Interviewer: A methionine stands out on this target, with side chains from two binder helices gathered around it. The target is a glycosyltransferase from Spiribacter salinus, and the binder is a 66-residue minibinder.

Target sequence: MKRARLVILAKTPVPGRVKSRLAASVGASAAARRYQRMLAEVACVGAATASMDERVSVGVYFSPRRHPVLDRLSHRHGFTQHAQPLGDLGARLRWIAHRELVGMDALVIIGGDCVGLSPEHLHRAFDKLHEGEDVVLAPAGDGGYTLIGLRSSARQLFLGIPWGGPDVLRRTLRQANRAGLSLYLLPTATDLDDVADLKSWRRRVGANVAWRPRAIPAYDGN

Starting binder: MAMTKEEIRREVFKLWREFKRKGGDPYEVLKKLKKLAEEAKKIGDKGLVKAIAYYIRKVKRIIASQ

The two are predicted to dock like this:
Amino acid sequence: MKRARLVILAKTPVPGRVKSRLAASVGASAAARRYQRMLAEVACVGAATASMDERVSVGVYFSPRRHPVLDRLSHRHGFTQHAQPLGDLGARLRWIAHRELVGMDALVIIGGDCVGLSPEHLHRAFDKLHEGEDVVLAPAGDGGYTLIGLRSSARQLFLGIPWGGPDVLRRTLRQANRAGLSLYLLPTATDLDDVADLKSWRRRVGANVAWRPRAIPAYDGN
Amino acid sequence: MAMTKEEIRREVFKLWREFKRKGGDPYEVLKKLKKLAEEAKKIGDKGLVKAIAYYIRKVKRIIASQ
């Protein structure tokens, strides 16, 4: 039986540490409460995915520390909890991939605020990895991604990535190409139901055939 | 006759995908999801029942927001 691992990256959900742009508009406490609701939704998506597929186990990687909200969500759904290592996002992703792929055939990492992903998207990501795709990405509307799937630590994918900027996805695709890795694109997490956001994303990155994965038929029907 | 786990999962995904794309009556979607949950109970798959409950909750939230 092929073993699969889902990792949820979570910030400690306290005022002043999450959703800084939103906090500037609505205040730090309201932003933290909204992030906590997003975490709960993402946890439910992860739990539903693991419930549908017994090969899947789920872990939460928190930063910088544990929190009662994360403890409750992890206990409710049977998730393990782990501290994220120090470093930028690339260093953290490399470390987590190296650690988690020992004894696992596939790894999917998602953000704690990627509320647009569904259990079907996660199921498809694991299916593509099990079918032999080296990398799976779910593009975000801001030029990054909300999901990365891996079959190996693939450390080159994380080198020289301008985290937090609009070119993260494009640079990751470039690194995958340089490494000779195959790649499958899922629908964006922020607009799984919004065709307009997909069209906007494609305009920003161009009309490249590599941006239309052969195996996302449900997305093309919308 | 009893549906398989794979058939139930595929029907849940199809039902949700079509509802998101085409819309439709959320009460009919809820009814169909409940029927699929009963099929999961017939095969004794507690995990699949729990996964379908996720979708039932999402449809109920949509109904409540109308």

How do they meet?

Designer: That methionine is target M52, flanked by R9 and F13 from binder helix 1 and A51 and Y55 from helix 3. Binder R17 forms a salt bridge with target E120, while binder K58 and R61 pair with target E41. All structures here are models, and their effects on binding are computed, not measured. Each trial changes the best design so far, the reference.

Interviewer: Binder K50, on helix 3, only grazes target S51. How would K50F fare against the reference?

Designer: Likely worse. The variant has no reliable modelled pose, so there are no contacts to explain why. We keep the starting design.

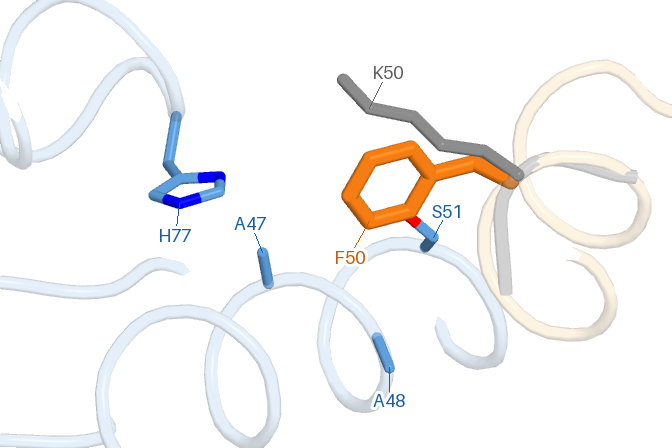
K50F near target A47, A48, S51 and H77, with the old side chain gray, the new one orange and target residues blue. Throughout, dashed lines are the polar contacts of just the one model drawn; the text counts only contacts that most of the models share.

Interviewer: What about K20P/R61E? K20, on helix 1, has no lasting target contact, and R61 pairs with target E41. Worth it?

Designer: Probably not; binding is predicted to fall sharply, and no dependable pose emerges. Proline could disrupt the helix, and glutamate could repel target E41, but their effects can't be separated.

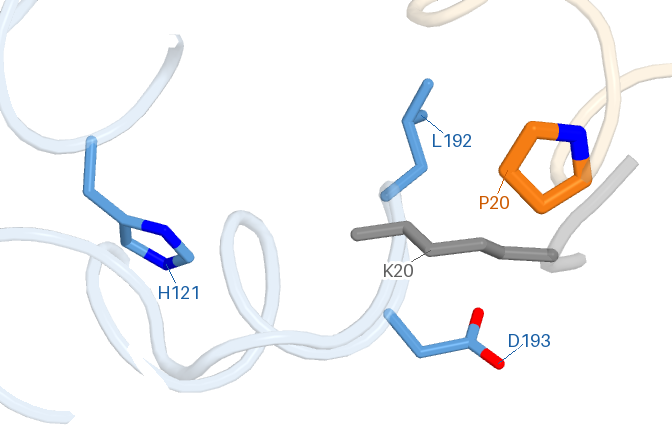
K20P with target H121, L192 and D193.

Interviewer: F13 rests against target M52, P119, E120 and H123, and K58 bridges to target E41. Claim: F13W/K58M binds better than the reference. Agree?

Designer: Disagree; it is predicted to bind far worse. Its placement is uncertain. Tryptophan may crowd the site and methionine cannot form a salt bridge, so either could be responsible.

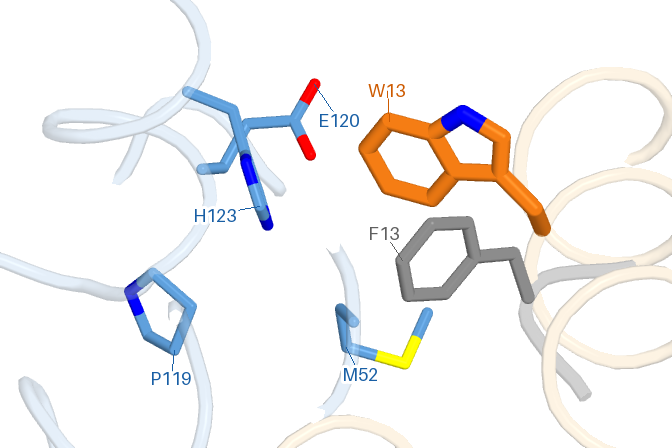
F13W with target M52, P119, E120 and H123.

Interviewer: V12, on helix 1, brushes target M52, and K50 brushes target S51. Would you keep V12I/K50F or drop it?

Designer: Keep it; predicted binding improves, making this the reference. I12 settles against target M52, and F50 against target C44, A47 and A48. The binder shifts: its K5 reaches target S51 and M52, and its F19 meets target W201, while its Y54 leaves target C44 and A48. Since K50F alone fares worse, isoleucine's extra carbon probably matters, either by itself or by letting the phenylalanine fit.

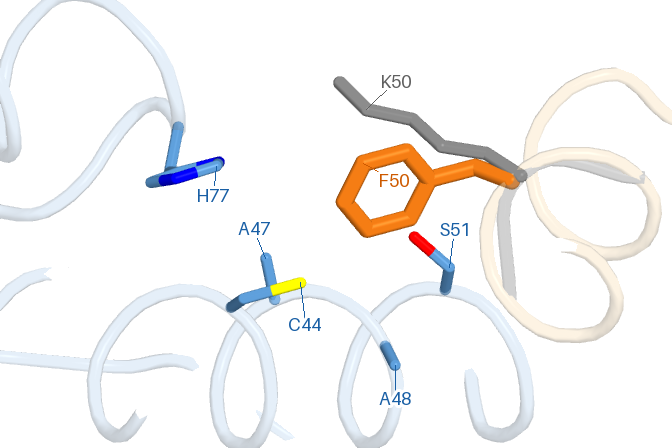
K50F with target C44, A47, A48, S51 and H77.

Interviewer: L48, on helix 3, lies against target M52. Were the binder to carry L48M, how would it compare?

Designer: Likely better, and it becomes the reference. M48 touches the same target residue, so the contacts don't explain the gain. A flexible, unbranched chain may simply fit more closely.

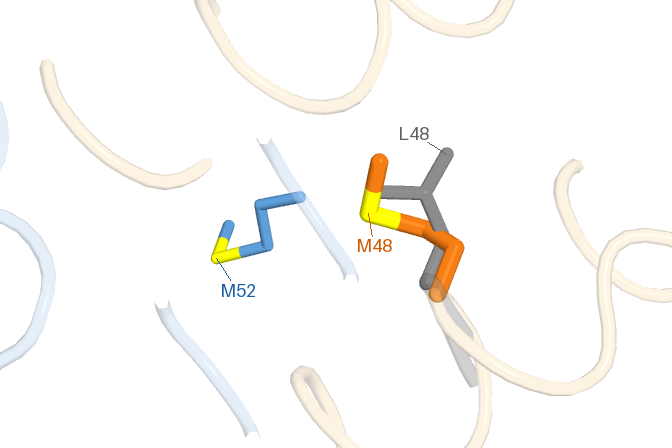
L48M with target M52.

Interviewer: I'm thinking about G47K, on helix 3, where the glycine skims target S51. Worth it?

Designer: Not for binding; little change is expected. K47 leans on target S51 and binder Y54 regains target A48, but these additions apparently count for little. The reference stays.

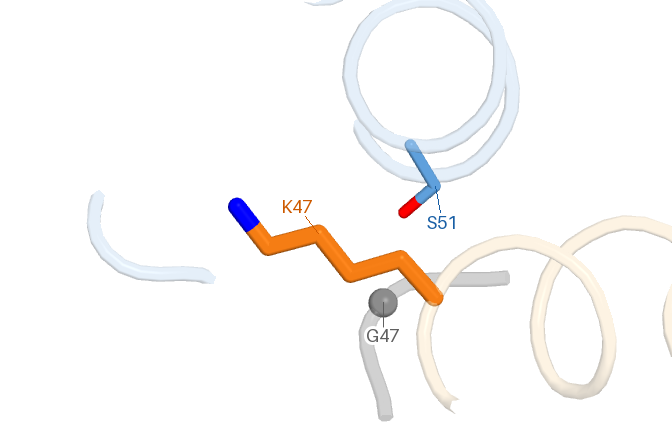
G47K with target S51.

Interviewer: I12 touches target M52, and W16 grazes target S118 and E120. Y55 contacts target M52 and P119 and hydrogen-bonds to the E120 backbone. Claim: I12W/W16Y/Y55W is the better binder.

Designer: Disagree; the prediction is far worse, with no trustworthy pose. Two tryptophans around target M52 may be too bulky, and Y55's hydroxyl is gone, but no single swap can be blamed.

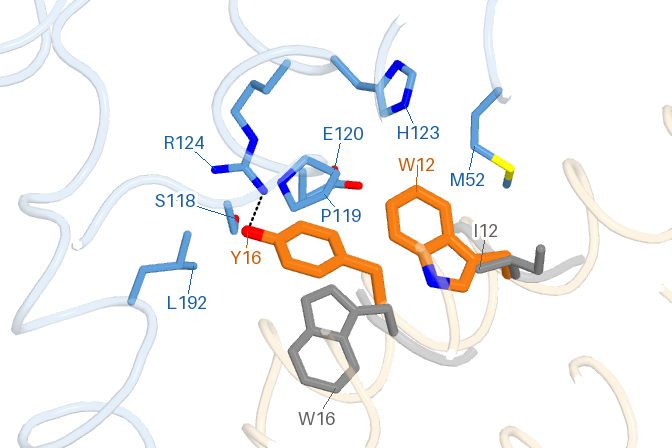
W16Y and I12W with target M52, S118, P119, E120, H123, R124 and L192.

Interviewer: A51 sits against target A48 and M52. Keep A51I or drop it?

Designer: Drop it; predicted binding suffers badly, and the model finds no convincing placement. Helix 3 runs close to the target here, probably too close for a branched side chain.

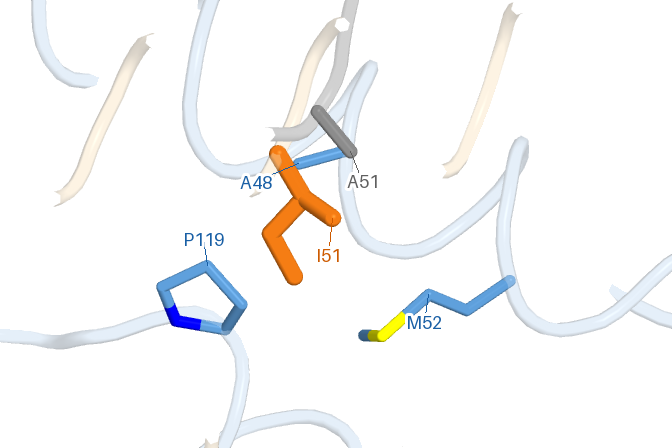
A51I with target A48, M52 and P119.

Interviewer: I62, late in helix 3, touches target L192, and its backbone hydrogen-bonds to target R202. How would I62H fare?

Designer: Likely far worse. H62 has no stable contact, and the binder moves, separating its F19 and K20 from target W201 and its P26 from target W211. A polar ring seems a poor partner for that leucine.

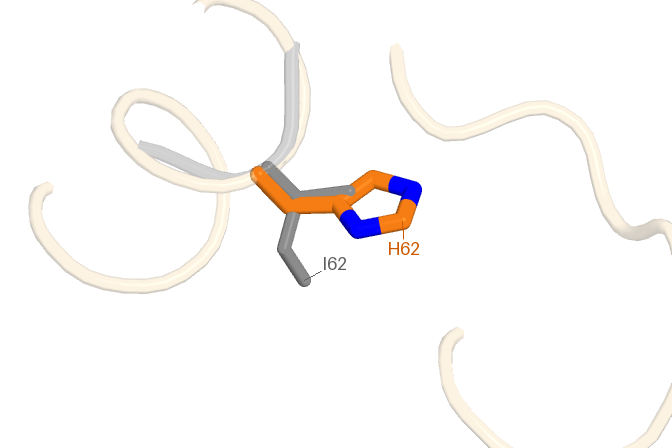
Close-up of binder I62H.

Interviewer: K20 now touches target L192, and its backbone bonds to target W201. K22 grazes target V205, and Y27, on helix 2, meets target R214. Is K20Y/K22R/Y27W worthwhile?

Designer: Probably not; a large drop is predicted. Y20 finds target W211, but R22 and W27 hold nothing steadily. In the altered pose, binder K5 and F19 lose their partners. The added bulk may displace the binder, though which swap does it is unclear.

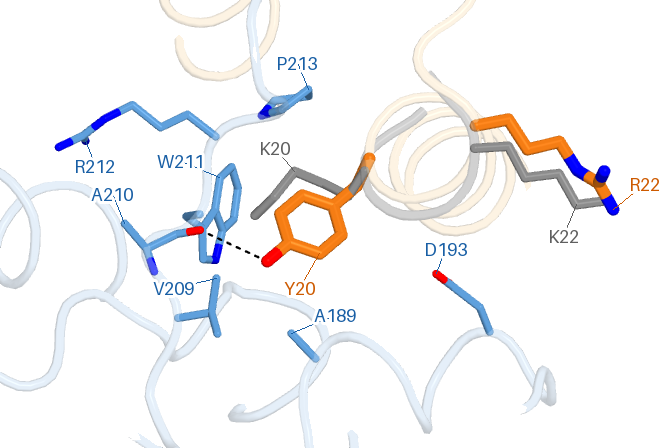
K20Y and K22R with target A189, D193 and V209 through P213.

Interviewer: Back to I62, with its contacts to target L192 and R202. Claim: I62A improves on the reference.

Designer: Disagree; it is predicted to bind worse. A62 loses both contacts, and the binder shifts, its K5 trading target S51 and M52 for a salt bridge with target E54. Taken with histidine, this suggests the position needs both nonpolar character and reach.

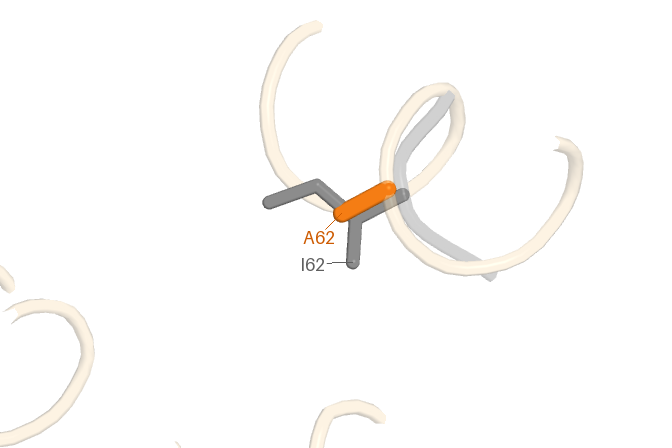
Close-up of binder I62A.

Interviewer: F19, on helix 1, rests against target W201. Would you keep F19V?

Designer: I'd drop it; modelled binding weakens. V19 has no steady partner, and as the pose changes, binder K5 leaves target M52 and binder K20 leaves target L192. Valine is probably too short to replace a ring against tryptophan.

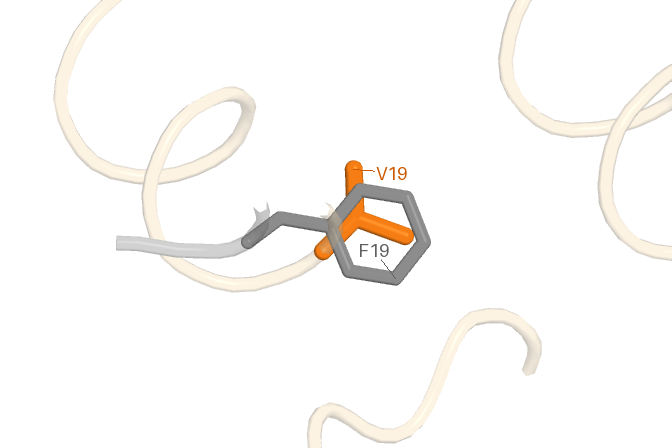
Close-up of binder F19V.

Interviewer: Take A51 again, against target A48 and M52. How would A51G compare with the reference?

Designer: Likely better, so it is carried forward. G51 only just touches those residues. Glycine usually costs helix stability, but removing the methyl may ease a tight fit, which agrees with isoleucine's poor showing.

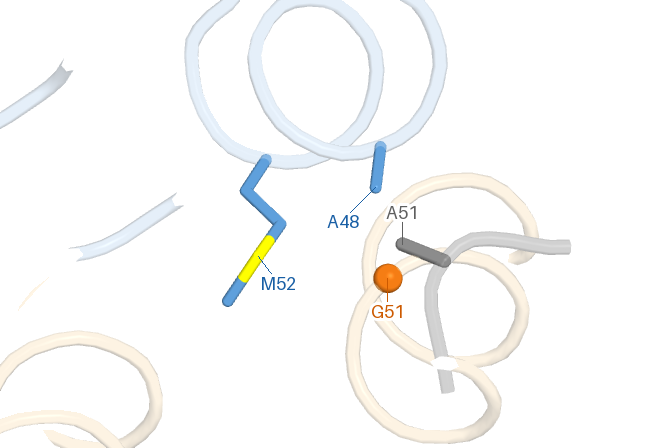
A51G with target A48 and M52.

Interviewer: K31, on helix 2, makes no consistent target contact. Is K31R worth it?

Designer: Not for binding; it is expected to stay about level. R31 has no steady partner either, and binder Y27 merely trades target P217 for Y219. Keeping the charge away from the interface plausibly changes little. K31 stays.

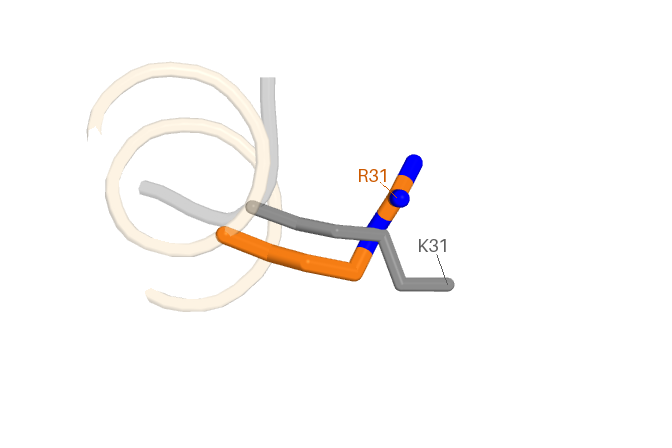
Close-up of binder K31R.

Interviewer: G47 skims target S51 and M52, while K58 now bridges to both E41 and D193 on the target. Claim: G47K/K58Q binds better.

Designer: Disagree; predicted binding is much weaker. K47 meets target S51, but Q58 only brushes target E41, and the binder slides, losing its F19 and K20 contacts with target W201. G47K was neutral in an earlier background, so the missing charge between the target's acids is the likelier cause.

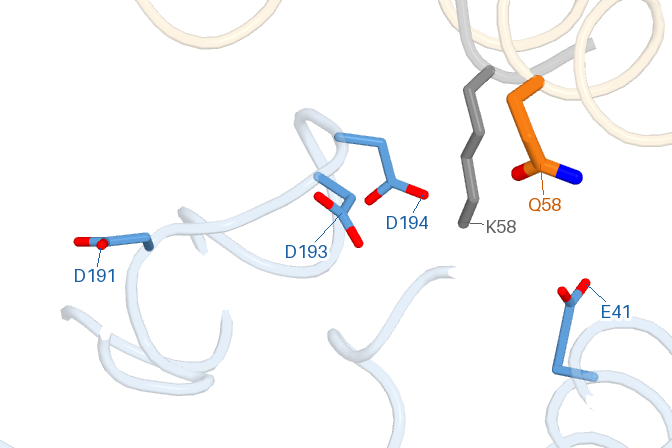
K58Q with target E41, D191, D193 and D194.

Interviewer: F13 contacts target M52, P119, E120 and H123. K20 touches target L192 and bonds through its backbone to target W201, and G47 skims target S51 and M52. Keep or drop F13N/K20R/G47K?

Designer: Keep it; binding is predicted to improve, and this becomes the reference. N13 stays against target E120 and hydrogen-bonds to target H123. R20 retains the W201 bond and adds one to the target's T190 backbone, while K47 rests on target S51. Binder W16 gains target E120 and L192, although binder F50 loses target A48 and binder R9 nears the like-charged target R55. The new hydrogen bonds plausibly help, but no swap earns the credit alone.

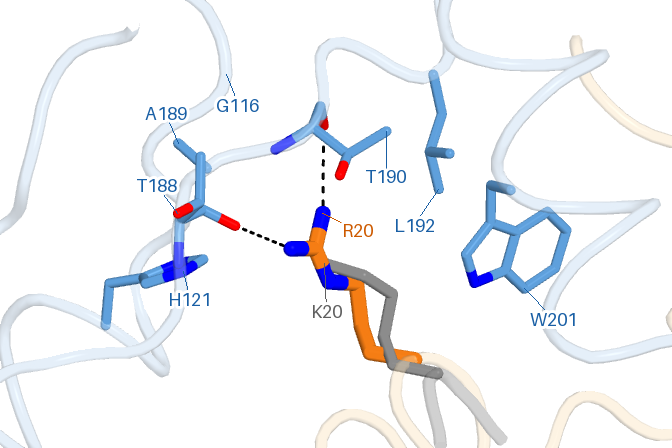
K20R with target G116, H121, T188, A189, T190, L192 and W201.

Interviewer: K22 lightly touches target V205 and V209. How would the binder fare with K22E?

Designer: Likely far worse. E22 makes no lasting contact, and binder W16, F19 and R20 lose their holds on target L192, W201 and T190, respectively. Reversing the charge may unsettle this end of helix 1, though lysine's faint contacts don't explain so large a loss.

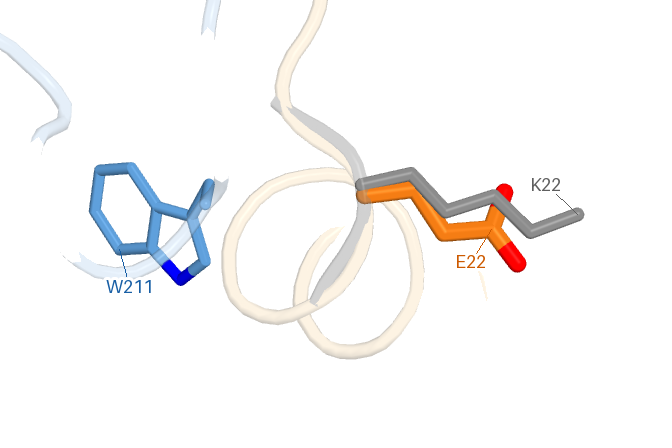
K22E with target W211.

Interviewer: F19 meets target W201, loop residue G23 grazes target W201 and V205, and F50 touches target A47. Is F19Y/G23N/F50D worth it?

Designer: Probably not; a fall in binding is predicted. None of the new residues holds a steady contact, and the pose moves, taking binder K5 off target M52 and binder W16 off target L192. More polar groups may suit these nonpolar surfaces poorly, but the swaps aren't separable.

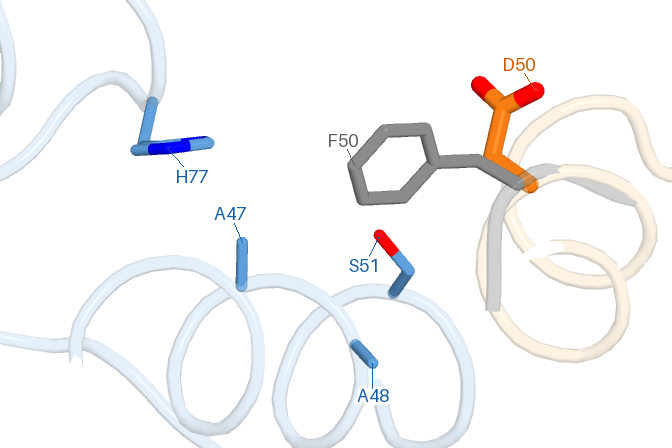
F50D with target A47, A48, S51 and H77.

Interviewer: Which design comes out best overall?

Designer: The one carrying V12I/F13N/K20R/G47K/L48M/K50F/A51G. It is predicted to bind far better than the start, with a confidently modelled interface.

Final binder: MAMTKEEIRREINKLWREFRRKGGDPYEVLKKLKKLAEEAKKIGDKKMVFGIAYYIRKVKRIIASQ

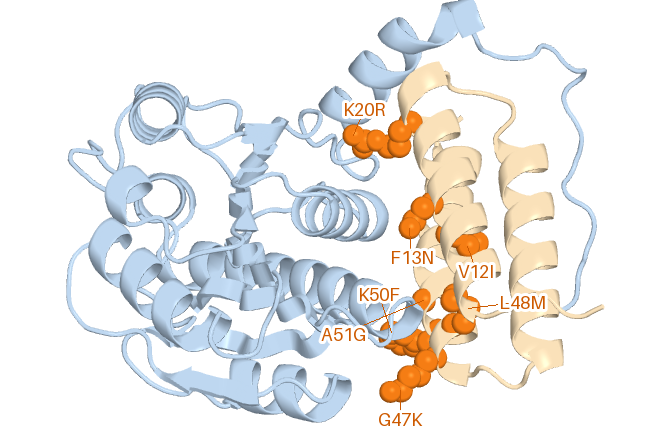
The whole final complex, with the target pale blue, the binder pale orange and side chains that differ from the start as orange spheres.

Interviewer: So what does this target want from a binder?

Designer: The predictions favor a close, uncrowded fit around target M52: binder I12, M48 and Y55 against it, K5 and R9 bonding to the nearby target backbone, and glycine at binder position 51. Toward target W201 and L192, they favor an aromatic F19 and a sizeable nonpolar I62.

They also favor a positive K58 between target E41 and D193, with binder R61 pairing with target D193 and binder R17 with target E120. Binder N13 and R20 supply hydrogen bonds, though their benefit is seen only in a combined change, and F50 looks useful only alongside I12.

On the binder, the predictions argue against bulk at 51, smaller or polar replacements at 62, a short side chain at 19, glutamate at 22 and, less directly, losing the positive charge at 58.